# An antibody Fv against a DinB family protein

Target, a DinB family protein: MISYQVQSEKGFTDKIGELVCMLEHSRAVTITEVAELTQEELDECESGGNSIGMLLSHIAAIEYVHQVISFEHRDLTEEEMEEWGPALELGEKAQQKYHSLSIDEYLDVMEAIRDQTLELLKEKDDAWLYENREWPNGVSYNPYYLWFHVMEDEISHRGQIRSKLRAWNNKAAL

Starting Fv, heavy chain (HC) and light chain (LC) variable domains: VH: QITLKESGPTLVKPTQTLTLTCTFSGFKFSTYGVVLSWIRQPPGKALEWLASILFFIFNEYNPSLKSRLTVTKDTSKNQVVLTMTNMDPVDTATYYCARMDKRAFEYWGQGTLVTVSS VL: DIQMTQSPSSLSTSVGDRVTITCRASQDISNYLAWYQQKPGKAPKLLIYDATTLLSGVASRFSGSGSGTDFTFTISSLQPEDVATYFCQQAGDIPVTFGQGTKLEIK

The site combines helical target residues such as V65, I69, M81 and L88, a loop carrying D75, and a stretch of strand and loop from E134 to G138. The starting Fv meets it mainly through the three HC CDR loops.

Numbering is sequential along each chain, and binder residues carry their chain label. Every structure here is computed, and every effect comes from comparing predicted interfaces, with nothing measured. Each mutant is built on the template, the best design so far.

## CDR-H2 and CDR-H3

Would HC L54I+F56I+F58I be a gain or a loss for predicted binding?

Result: A loss. In the template, HC L54 and F58 rest against target W135, and HC F56 against target M81 and L88. The mutant cannot be placed reliably. All three positions stay hydrophobic, which suggests that size or shape matters at one or more of them.

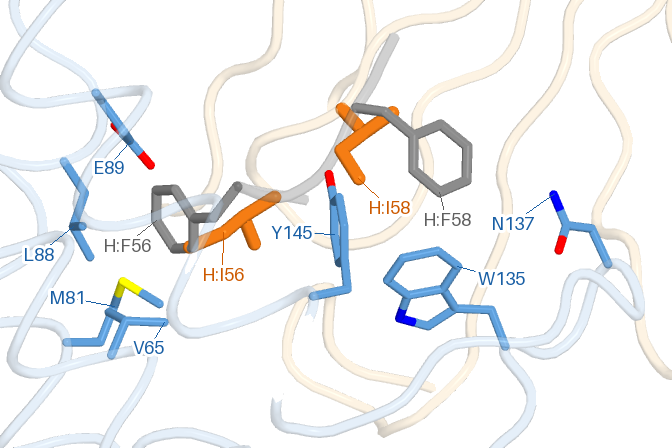
HC F56I and F58I, laid onto the template's pose, near target M81, L88 and W135, with old side chains gray, new ones orange and target residues blue. Each close-up shows one of several predicted models, with close polar atoms joined by dashes; the text counts only contacts that most of the models share.

Does HC I57Y improve predicted binding?

Result: Yes, greatly, and this mutant becomes the template. HC I57 lay against target W135 alone. Tyrosine keeps that contact, reaches target Y145, L146 and H149, and hydrogen bonds to H66. A large ring with a polar tip appears to suit this partly aromatic, partly polar pocket, outweighing some lost CDR-H1 contacts.

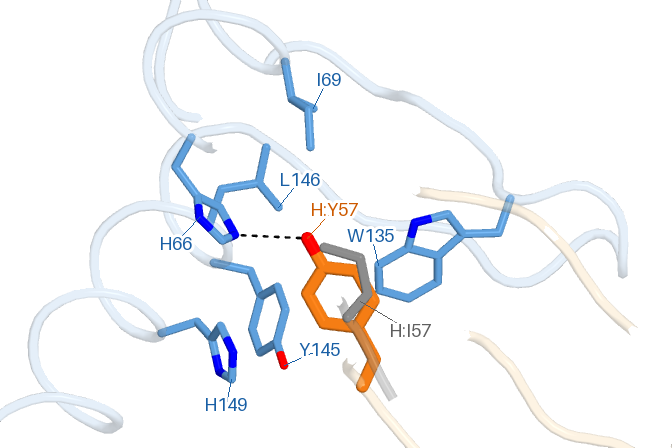
HC I57Y among target H66, W135, Y145, L146 and H149.

Is HC Y57F+F58A+R103K expected to make the Fv a weaker binder?

Result: Yes, far weaker. No dependable pose emerges. The mutations remove the HC Y57 hydroxyl, strip away the HC F58 ring that met target W135, and replace the arginine paired with target E134. Any of these could contribute.

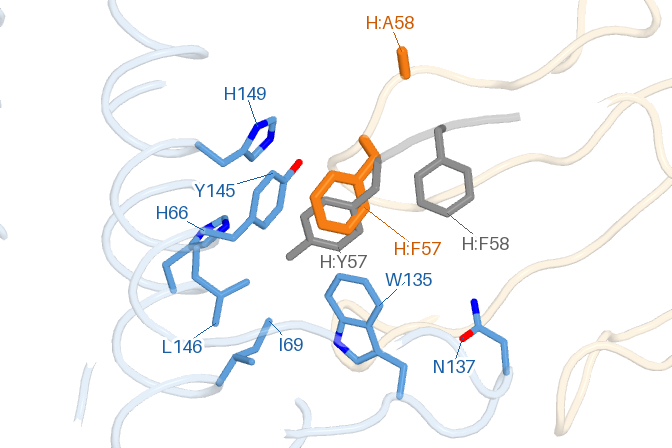
HC Y57F and F58A near target H66, W135, N137 and Y145.

Does HC R103V make the Fv stick better in the model?

Result: No, predicted binding is much worse. HC R103 forms a salt bridge with target E134, a backbone hydrogen bond with P136 and another hydrogen bond to the backbone of G138. Short, uncharged valine cannot supply the salt bridge, a plausible cost, although its own pose is too uncertain to interpret.

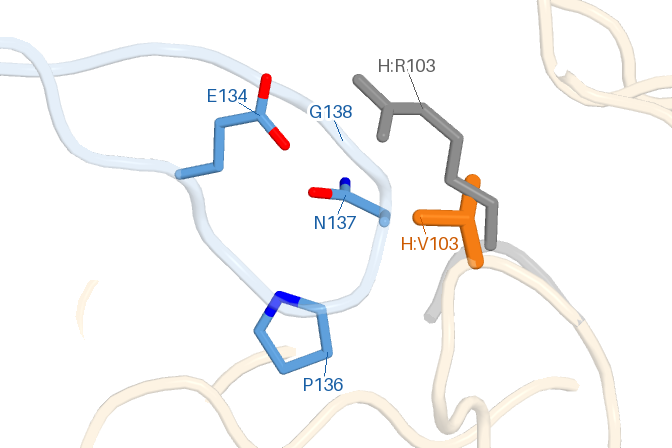
HC R103V, laid onto the template's pose, beside target E134, P136 and G138.

Would HC Y57T be a gain or a loss for modelled binding?

Result: A large loss. Threonine only grazes target H149, giving up the ring's packing and the hydrogen bond to target H66. A hydroxyl on so short a side chain seems unable to stand in for tyrosine.

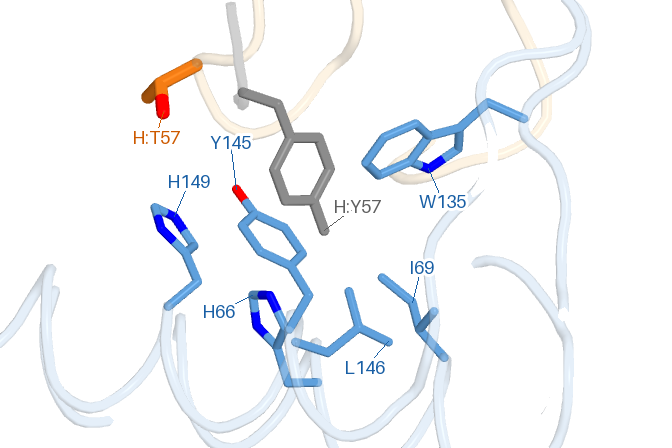
HC Y57T with target H66, W135, Y145 and H149.

Does HC M100I improve computed binding?

Result: No, it is roughly neutral, and the template keeps methionine. Either side chain sits against target N137. Elsewhere, HC Y32 gains contact with target Y141, while HC R103 loses its hydrogen bond to target G138.

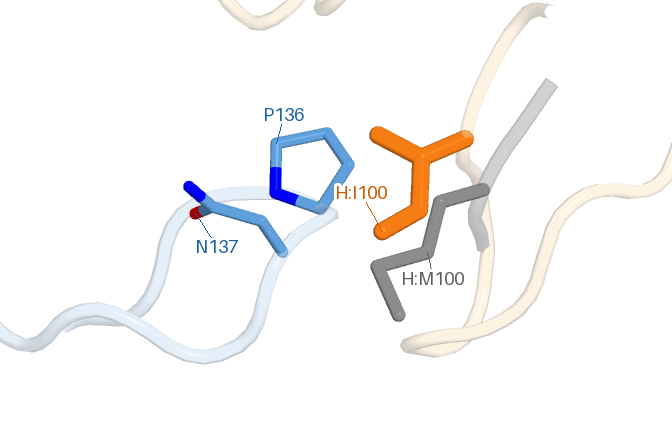
HC M100I beside target P136 and N137.

Does HC Y57E weaken predicted binding?

Result: Yes, by a wide margin. The pose shifts and the tyrosine's contacts vanish. Glutamate hydrogen bonds to target H58 and touches I62, but lies close to target D153. Lost aromatic packing and repulsion between the two acids probably both count against it.

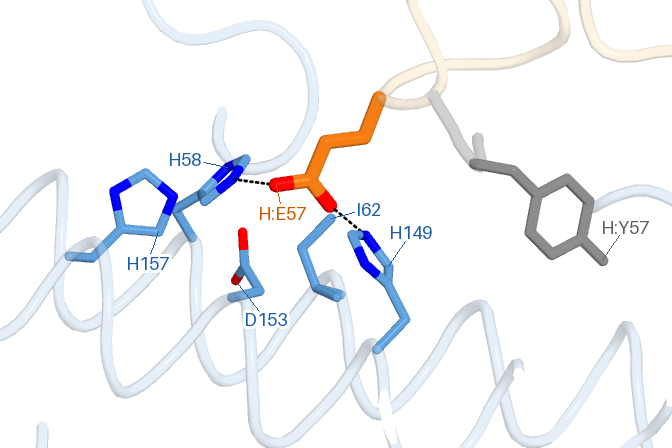
HC Y57E, with the template laid onto the new pose, near target H58, I62 and D153.

## CDR-H1 and the target loops at D75 and P136

Is HC G33N predicted to make the Fv hold the target better?

Result: Yes, and the mutation joins the template. Asparagine, like the glycine before it, only brushes target P136, so the benefit is probably indirect. HC S30 and T31 gain hydrogen bonds to target D75, and HC Y32 gains one to the backbone of target H73. HC V35 and E60 lose contacts with target N137.

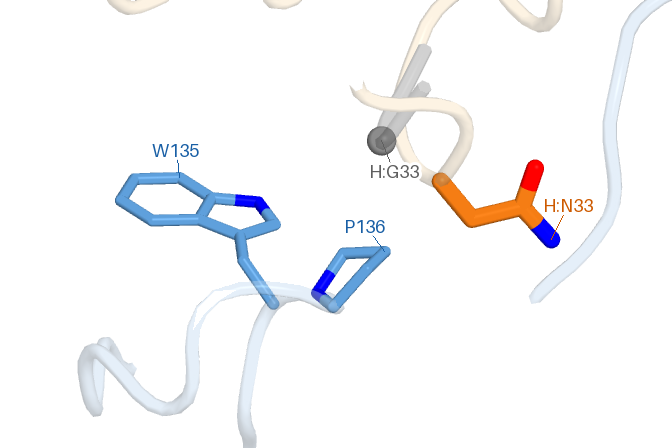
HC G33N beside target W135 and P136.

Would HC T31Y+Y32D+N33L be a gain or a loss for predicted affinity?

Result: A large loss. HC T31 and Y32 had hydrogen bonds involving target D75, H73 and W135. The replacements offer only packing: tyrosine on target M81, aspartate on I69 and leucine on D75. Losing the polar network may be the cause, but no single mutation can be blamed.

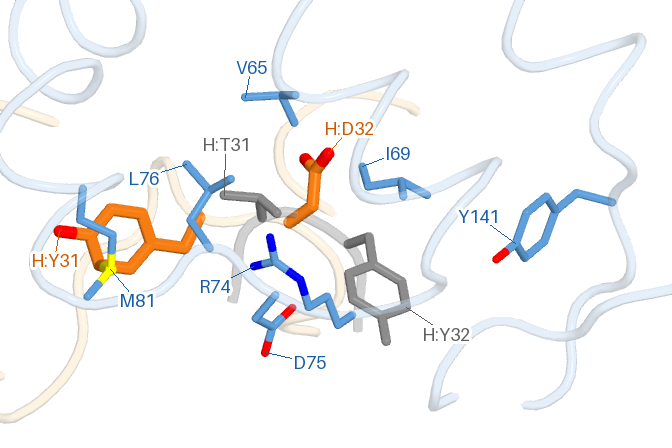
HC T31Y and Y32D near target V65, I69, D75 and M81.

Does HC R103S improve modelled binding?

Result: No, it worsens it. Serine keeps the backbone hydrogen bond to target P136 and adds one to the backbone of N137, but loses the E134 salt bridge and the G138 contacts. Together with the valine mutant, this suggests that arginine's charge and reach are valuable.

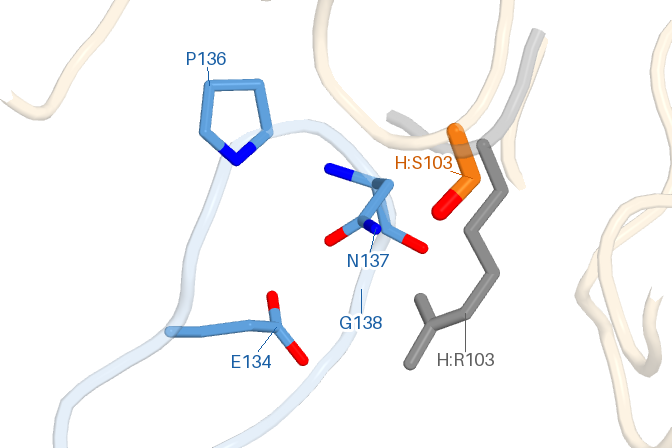
HC R103S with target E134, P136, N137 and G138.

## CDR-H1 and CDR-H2 along the target helices

Is HC S30V+T31S+F56N predicted to give a weaker binder?

Result: No, a stronger one, and all three mutations enter the template. The pose shifts. HC position 30 trades a hydrogen bond to target D75 for packing against M81, L88 and E89, a partly hydrophobic patch that should suit valine. HC S31 loses threonine's hydrogen bonds to target D75, and HC N56 gives up phenylalanine's contacts with target I62, V65, H66 and L88. Meanwhile, HC Y32 settles onto target V65 and H66. CDR-H1 seems to take over part of the vacated surface, though the credit belongs to the set.

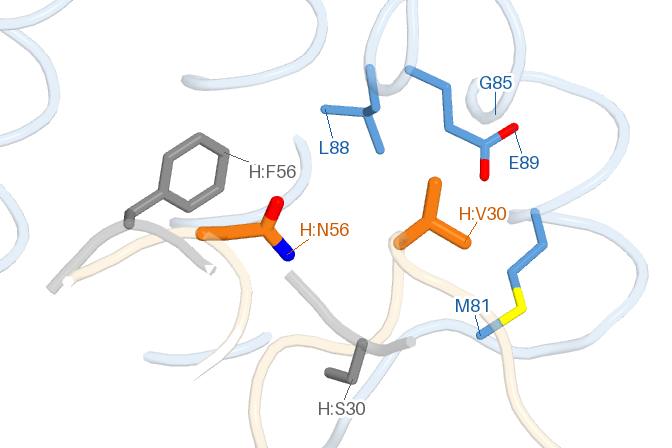
HC S30V and F56N, with the template laid onto the new pose, and target M81, G85, L88 and E89.

Does HC S31D+N33S+F58Y tighten the modelled grip on the target?

Result: No, predicted binding is far worse. HC D31 finds no lasting partner, HC S33 exchanges packing on target P136 for a hydrogen bond to D75, and HC Y58 keeps phenylalanine's contacts with target W135 and V139. HC V30 loses target L88, and HC Y57 loses target L146. These modest changes do not readily explain so large a drop.

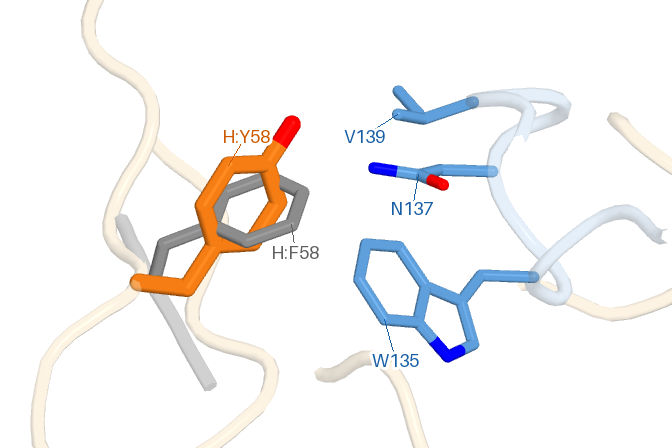
HC F58Y beside target W135, N137 and V139.

Would HC V30S+N33D+Y57I be a gain or a loss for computed binding?

Result: A large loss. HC S30 lets go of the patch around target M81, HC D33 brings a negative charge near target D75, and HC I57 retains only target W135. The earlier single mutant at HC 57 makes the missing tyrosine a likely contributor.

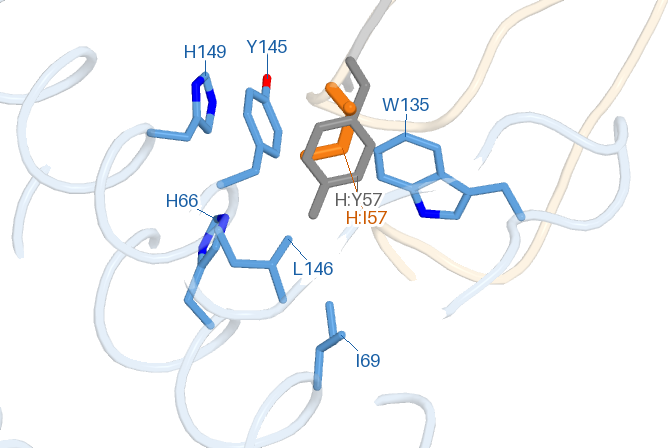
HC Y57I among target H66, W135, Y145, L146 and H149.

Does HC Y32R+Y57H+E60H improve predicted binding?

Result: No, it makes it much worse. In a shifted pose, HC R32 leaves target V65 and H66 for H73, and HC H57 makes no stable contact. HC H60 keeps the hydrogen bond to target N137 and adds packing on V139. HC K28 gains a salt bridge to target E89, but these additions apparently cannot offset what the two tyrosines provided.

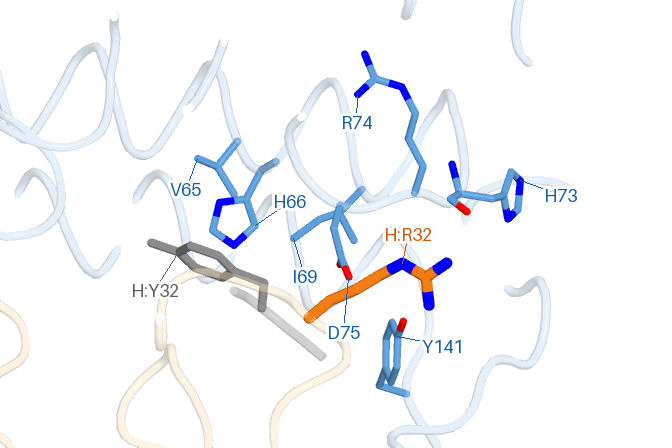
HC Y32R near target V65, H66, I69, H73 and D75.

Is HC S31T expected to weaken binding?

Result: Yes, so serine stays. HC S31 scarcely reaches target D75 and M81, whereas threonine presses against D75. Next door, HC Y32 loses its packing on target H66 and its backbone hydrogen bond to D75. Threonine bonded to target D75 in an earlier template, so its extra methyl group may be awkward only in the shifted pose.

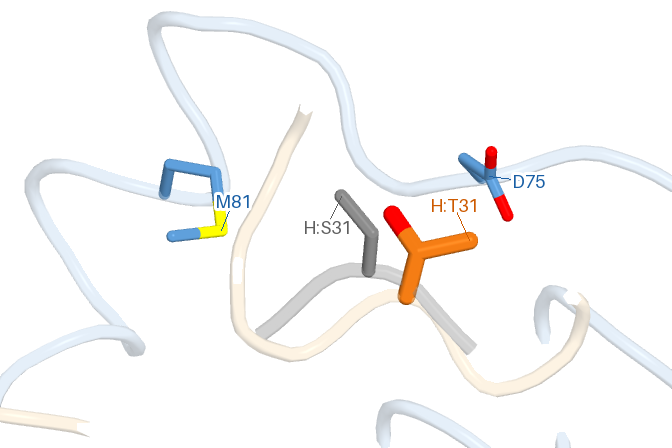
HC S31T beside target D75 and M81.

## The whole interface

The best design carries HC S30V+T31S+G33N+F56N+I57Y with an unchanged LC. Its interface is modelled with confidence, and it is predicted to bind far better than the starting Fv.

Final sequence: VH: QITLKESGPTLVKPTQTLTLTCTFSGFKFVSYNVVLSWIRQPPGKALEWLASILFNYFNEYNPSLKSRLTVTKDTSKNQVVLTMTNMDPVDTATYYCARMDKRAFEYWGQGTLVTVSS VL: DIQMTQSPSSLSTSVGDRVTITCRASQDISNYLAWYQQKPGKAPKLLIYDATTLLSGVASRFSGSGSGTDFTFTISSLQPEDVATYFCQQAGDIPVTFGQGTKLEIK

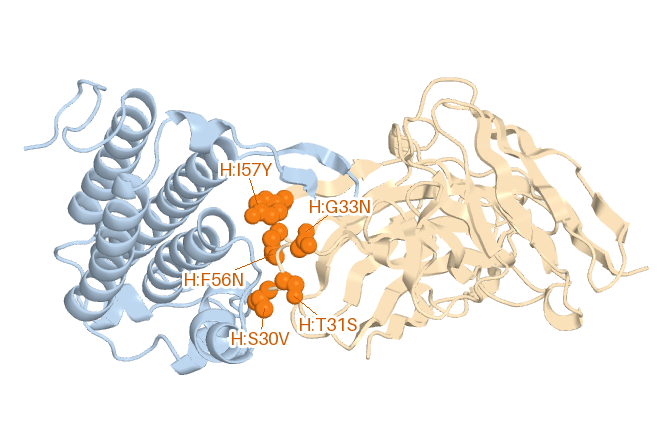
The final complex, with the target pale blue, the binder pale orange and side chains that differ from the start as orange spheres.

The predictions favor two anchors. One is tyrosine at HC 57, with its ring among target W135, Y145, L146 and H149 and a hydrogen bond to H66. The other is arginine at HC 103, paired with target E134 and bonded to the backbone at P136 and G138. Hydrophobic HC L54 and F58 cover target W135, and HC 100 accepts methionine or isoleucine.

In CDR-H1, they favor asparagine at HC 33 and keep HC Y32 against target V65, H66 and I69. Valine at HC 30, facing target M81 and L88, is favored in combination with a small serine at HC 31 and asparagine at HC 56.

They disfavor short or acidic side chains at HC 57 and short, uncharged ones at HC 103. Every mutant placing aspartate at HC 31, 32 or 33 also fares poorly, though always alongside other mutations, so avoiding negative charge near target D75 is a more tentative lesson.